# Side-chain replacements in a minibinder against integration host factor subunit alpha

The site on bacterial integration host factor subunit alpha posed a mixed chemical problem: a binder had to cover leucines and phenylalanines on helices and strands while accommodating the charged side chains and backbone groups around them. The effects described here were scored at the interfaces of computer-predicted structures, and neither structures nor outcomes were measured.

Target sequence: MNKGEFIDRLTDSTQLTKKEARKLLDSVLNLIQNTLRQGEEVKFVGFGKFDVRARKASSRINPQTKRPIQVEAKVVPLFKPGKELKRQIQKNLKVTGRGVARK

Starting 93-residue minibinder: SDVDDPFFDYLLELLKDLVKAFKKVKKAAKKKGLSDSDSVKILVKIVKKLSKKYGKPFKALAAAALTVLMKEAGLDKMAKKFVAALKSDSDDY

Co-folded model of the target and the binder:
Amino acid sequence: MNKGEFIDRLTDSTQLTKKEARKLLDSVLNLIQNTLRQGEEVKFVGFGKFDVRARKASSRINPQTKRPIQVEAKVVPLFKPGKELKRQIQKNLKVTGRGVARK
Amino acid sequence: SDVDDPFFDYLLELLKDLVKAFKKVKKAAKKKGLSDSDSVKILVKIVKKLSKKYGKPFKALAAAALTVLMKEAGLDKMAKKFVAALKSDSDDY
């Protein structure tokens, strides 16, 4: 489901206009983005959390040149799924060869 | 069959609950002649109940989302009262 499909579902179920639904979605997404910019987590009970973490500086091998390159420390965004989301994924999905399929 | 996005499904339910709360208070205010202050009190109570369902960041999300809904409805004064009332409410963490 993309942003446009989400807006359509929200308008259908709530009788909001598309403009109202878009503003509503944007207000939530902006709050998450701004919270992460401050270095703080956003935890949704029963779902998971959005967070940031430090990635330490390291030395890596350039796969094309086969020579070491320096990778500087960075702050990276992440999503940590909660236990219930993980349980629902395992309940409804299965591994098929190298992929994923619905049960 | 649709491809479900677990985050968008979660967010859809959250926003539906907030819109439902707003519409419920609006309808009661019209039917019963509630003041903005009384309407805010009811809405704060509903938001506090929903925060048990959605967790710690829900008050901030509700403030942002319900302010949008109130401003689109021309209820800017009620929106200011709501945000103030939500901030002044002592929270257990």

The starting binder engaged the site mainly through helices 1 and 3. Each mutant was made from, and compared with, the best design so far, termed the template. Target residues are labelled as such, and all others belong to the binder.

## K23N+A73R

K23 in helix 1 hydrogen-bonded to the backbone of target T14, whereas A73 in helix 3 had no stable contact. The mutant was a better predicted binder and became the template. R73 formed a salt bridge with target E20 and a hydrogen bond to the backbone of target Q15, a residue that N23 only grazed. The arginine's reach and charge plausibly helped, although neither replacement was tested alone.

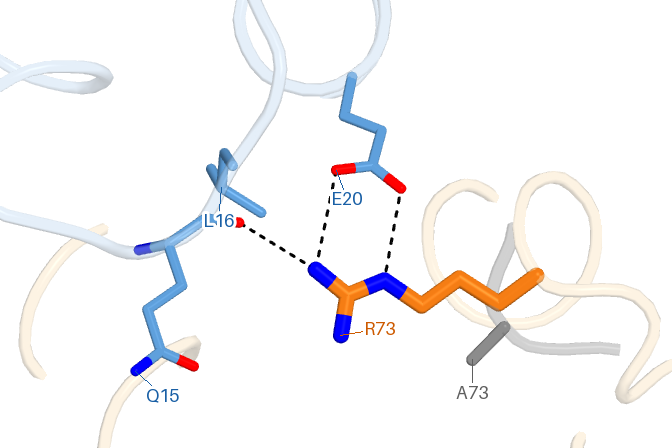
A73R beside target Q15, L16 and E20, with the old side chain gray, the new one orange and target residues blue. In every panel, a dashed line is a polar contact in that particular model; the description keeps to bonds found in a majority of the models.

## V3D+N23T

V3, in the N-terminal loop, lightly touched target M1, as N23 did target Q15. Predicted affinity was essentially unchanged, and the template was kept. D3 made a backbone hydrogen bond with target M1 but lay near the like-charged target E5, so the two effects may have cancelled. T23 remained peripheral.

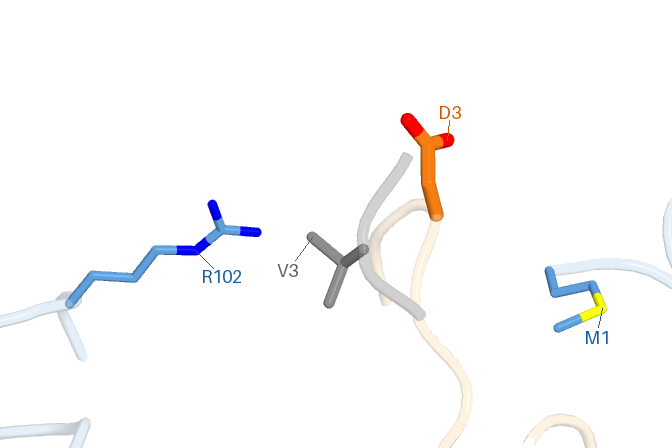
V3D with target M1 and R102.

## K16R

K16 in helix 1 rested against target S13. The replacement was predicted to be tolerated but was not adopted. R16 hydrogen-bonded to target S13 and also reached target T14, additions that brought no evident benefit.

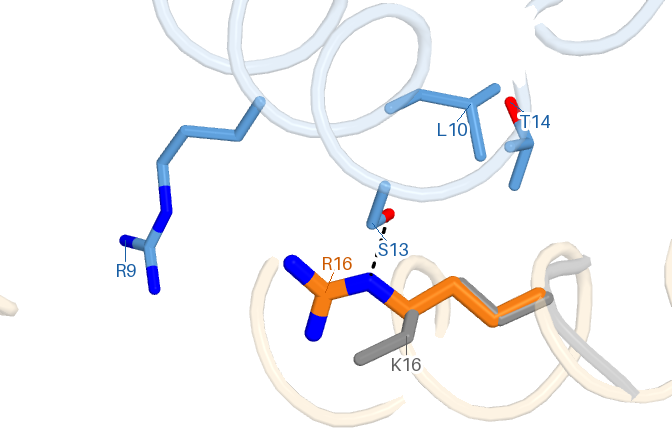
K16R with target R9, L10, S13 and T14.

## Y10H

Y10 in helix 1 lay against target F44 and F47 and hydrogen-bonded to the backbone of target V45. Histidine was predicted to diminish binding, so tyrosine stayed. H10 still met both phenylalanines but lacked the hydrogen bond, and R73 lost its bond to target Q15. A smaller, more polar ring probably suited this aromatic patch less well.

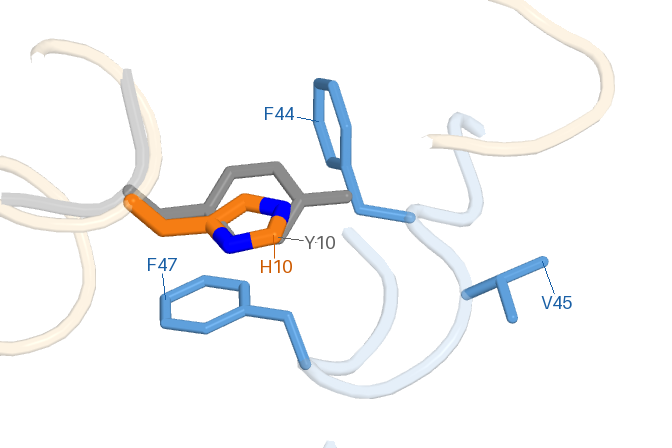
Y10H with target F44, V45 and F47.

## A60M

A60 in helix 3 made marginal contact with target L31. The mutant was a comparable predicted binder, leaving the template in place. M60 settled against that leucine, apparently to little advantage. The bond from R73 to target Q15 disappeared here too, suggesting that it was not decisive.

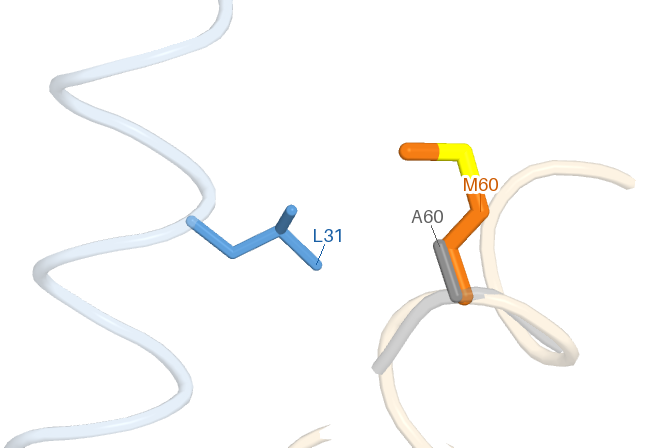
A60M with target L31.

## L61I+A64P

In helix 3, L61 contacted target V28, L31 and F44, and A64 brushed target S27. The pair was predicted to be neutral and was not retained. I61 kept the two aliphatic partners but lost target F44, while A60 engaged target L31 and P64 stayed marginal. Proline often strains a helix, but no net cost appeared here.

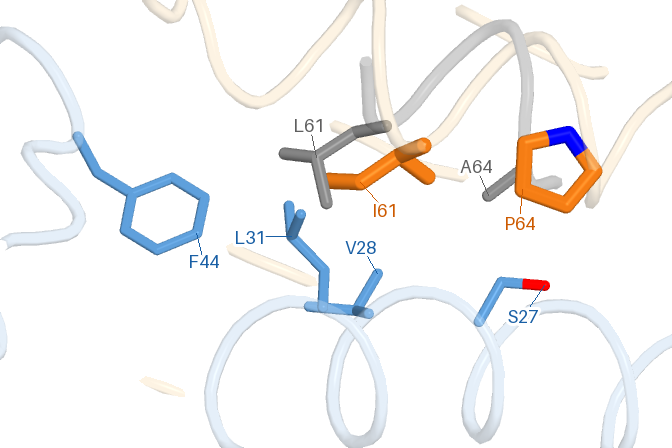
L61I+A64P with target S27, V28, L31 and F44.

## L12M+E72D

L12 in helix 1 sat against target F6, R9 and L10, while E72 in helix 3 formed salt bridges with target K19 and K23. Predicted binding hardly moved, and the template stood. Flexible, nonpolar M12 preserved the leucine's contacts. The shorter D72 paired only with target K23, which suggested that the bridge to target K19 was dispensable.

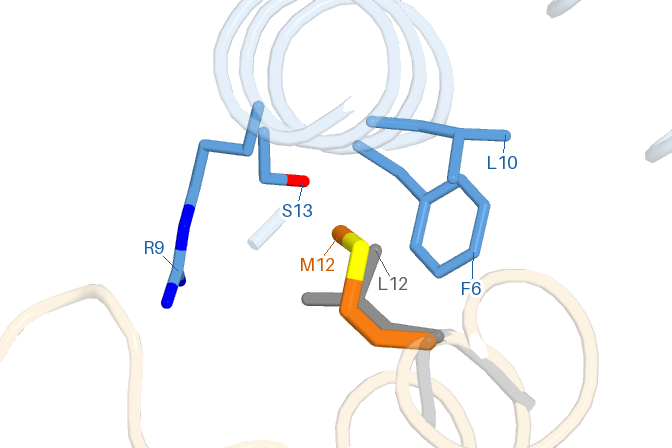
L12M with target F6, R9, L10 and S13.

## F7W+Y10I

F7 in helix 1 nestled among target F44, F47 and F50. Y10 shared the first two and bonded to the backbone of target V45. Predicted affinity was lower, and the mutant was discarded. W7 additionally reached target L29 and I32, but I10 retained only target F47. Losing the ring at position 10 may have outweighed the added contacts, or the bulkier tryptophan may itself have fitted poorly.

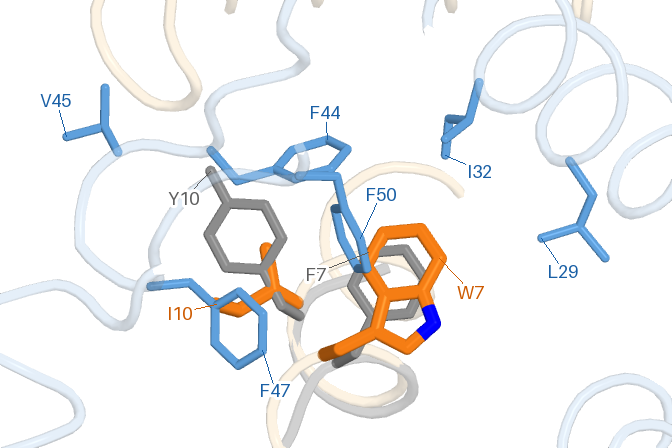
F7W+Y10I with target L29, I32, F44, V45, F47 and F50.

## D4N+E13P

Neither D4, in the N-terminal loop, nor E13, in helix 1, touched the target consistently. Together the replacements were predicted to boost binding, and both entered the template. N4 met target M1 and hydrogen-bonded to the backbone of target N2, while P13 made no lasting contact.

Nearby, F7 gained target I32 and F8 gained target K3 and L25, although some contacts lapsed, including the backbone bond between Y54 and target V45. Removing negative charge or subtly reshaping helix 1 may have seated the aromatic rings better, but the two contributions could not be separated.

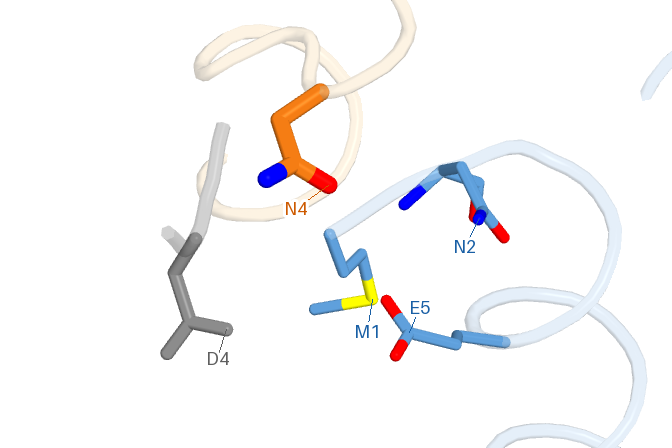
D4N with target M1, N2 and E5, the old binder superimposed on the new pose.

## V3L+L12W

V3 skimmed target M1 and N2, and L12 contacted target M1, F6, R9 and L10. The mutant was a far poorer predicted binder and was dropped. L3 had no stable partner. W12 kept the leucine's contacts and added target S13, but L15 lost target L10 and K16 lost target S13. The large indole may have crowded its neighbours away from the target helix, though a cost from V3L was not excluded.

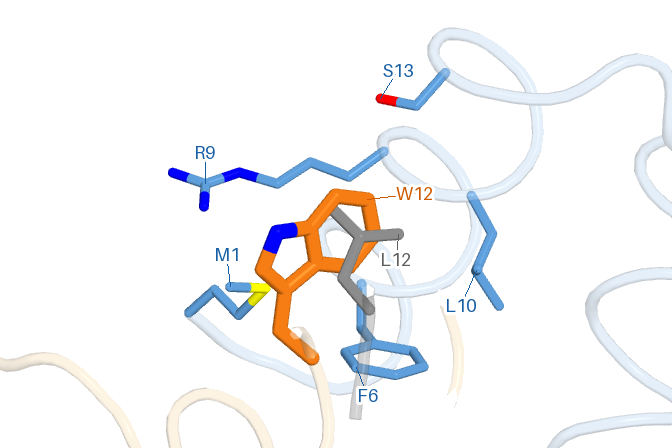
L12W with target M1, F6, R9, L10 and S13.

## Y10F+P57A

Y10 contacted target F44, V45 and F47, bonding to the valine's backbone, and P57 in helix 3 lay on target K43 and F44. The pair was predicted to be tolerated, and the template was unchanged. F10 kept both aromatic partners without the hydrogen bond, and A57 made only glancing contacts. Meanwhile, Y54 regained its bond to target V45 and L61 met target F44. The six-membered ring at position 10 thus seemed to matter more than its hydroxyl.

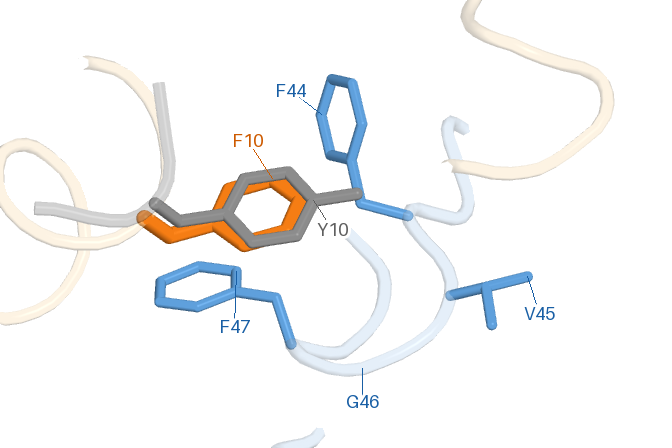
Y10F with target F44, V45, G46 and F47.

## P57S

P57, which leaned on target K43 and F44, was next replaced alone. Serine was predicted to be advantageous and was carried forward. S57 contacted target V42 and hydrogen-bonded to the backbone of target K43, while L61 gained target L31 and F44, and Y10 gained target G46. Unlike proline, serine can donate hydrogen bonds, and unlike alanine it has a hydroxyl, so it probably complemented the strand's backbone better.

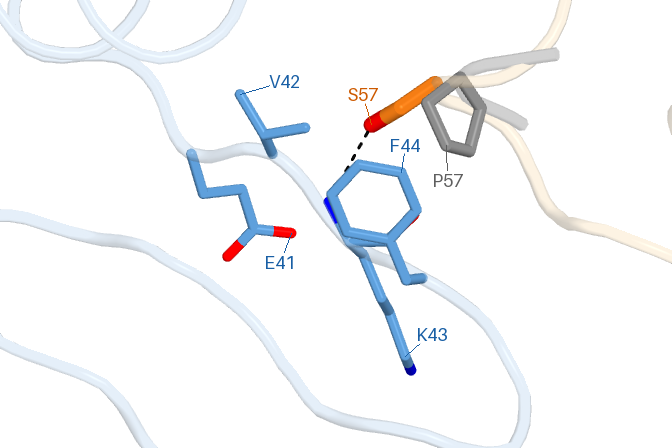
P57S with target E41, V42, K43 and F44.

## E72D

E72 bridged target K19 and K23 and also touched target E20. With aspartate, predicted affinity stayed about level, and glutamate was kept. D72 held the salt bridge to target K23 but lost that to target K19 and sat near the like charge of target E20. Pairing with target K23 again appeared sufficient.

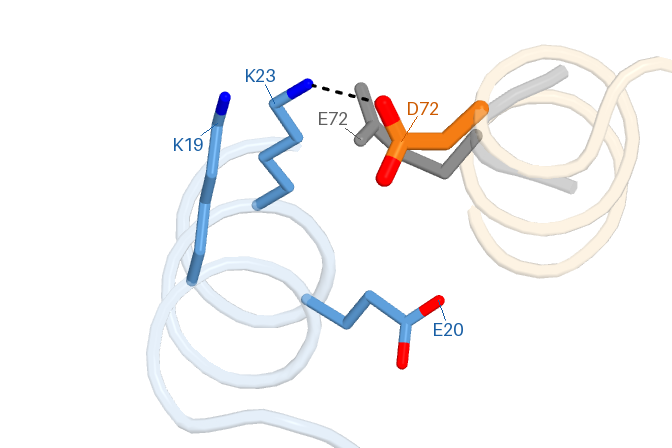
E72D with target K19, E20 and K23.

## N4L+K81E

In this template N4 touched target M1, while K81 in helix 4 had no regular partner. The mutant was an equivalent predicted binder and was not taken further. Neither new residue contacted the target steadily, but D5 came against target M1, perhaps compensating for the asparagine.

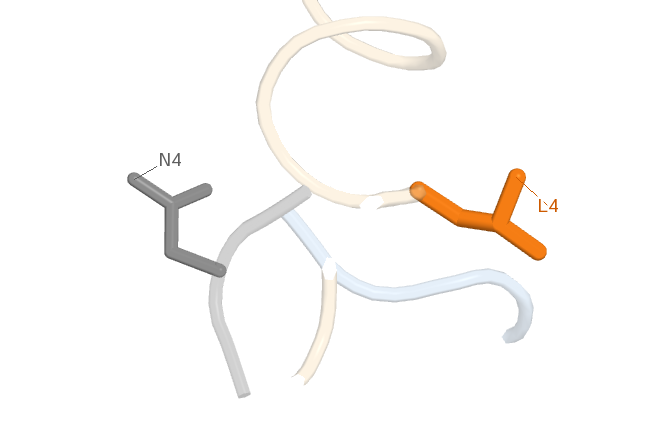
N4L, with the old binder superimposed on the new pose and no target residue near enough to draw.

## P6A+S57P

P6 in helix 1 contacted target L85, and S57 touched target V42 and bonded to the backbone of target K43. The combination was predicted to be damaging, so the template was retained. A6 met target F47 instead, and the restored P57 lay along target V42, K43 and F44 without the hydrogen bond. Reversing the serine replacement likely explained at least part of the decline, leaving the role of P6A uncertain.

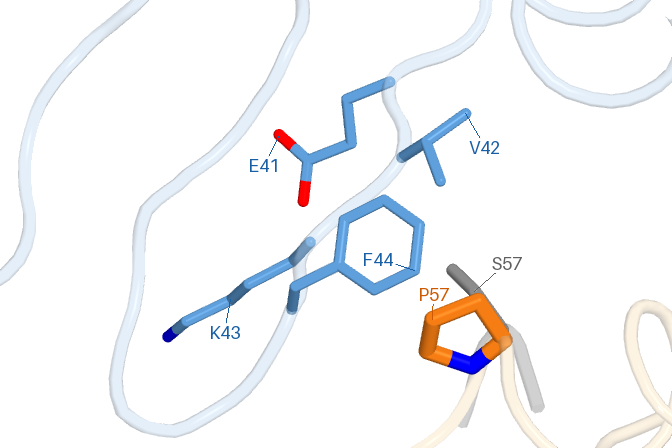
S57P with target E41, V42, K43 and F44.

## F7Y+D9P

F7 was surrounded by target I32, F44, F47 and F50, and D9, also in helix 1, hydrogen-bonded to the backbone of target M1. Predicted affinity was much lower, and neither replacement was kept. Y7 left the hydrophobic cluster for target I89, P9 had no stable contact, and N4 and F8 lost contacts at the target's N terminus. The cost of burying a hydroxyl, distortion of the helix by proline, or both could have been responsible.

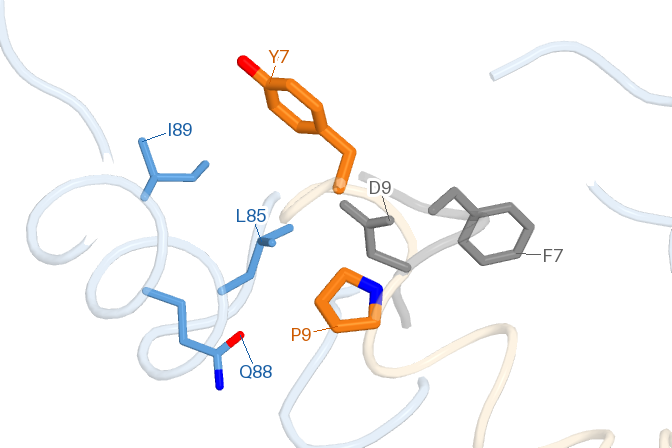
F7Y+D9P with target L85, Q88 and I89, the old binder superimposed on the new pose.

## The final design and the target's preferences

The best design carried D4N+E13P+K23N+P57S+A73R. It was a far better predicted binder than the starting design, and its interface was modelled with confidence.

Final sequence: SDVNDPFFDYLLPLLKDLVKAFNKVKKAAKKKGLSDSDSVKILVKIVKKLSKKYGKSFKALAAAALTVLMKERGLDKMAKKFVAALKSDSDDY

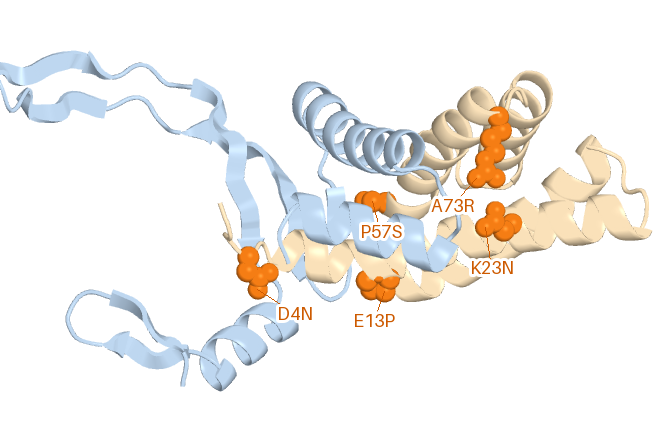
The final complex, with the target pale blue, the binder pale orange and side chains that differ from the start as orange spheres.

The predictions favored a hydrophobic core centred on helix 1. They preferred phenylalanine at position 7 within the target's aromatic cluster, tyrosine or phenylalanine at 10 against target F44 and F47, and leucine or methionine at 12. F8, L11, L15, V19 and L69 also supplied nonpolar contacts but were never varied, and position 61 accepted leucine or isoleucine.

Around this core, the favored designs had serine at 57 to bond with the target strand, arginine at 73 opposite target E20, and either acidic residue at 72 opposite target K23. They also had uncharged residues at 4 and 13, although these, like the arginine, were introduced only in pairs. Larger side chains at 16 and 60 brought no predicted gain. The predictions argued against histidine at 10 and a return to proline at 57 and, on the evidence of paired replacements only, against tryptophan at 7 or 12, tyrosine at 7, proline at 9 and isoleucine at 10.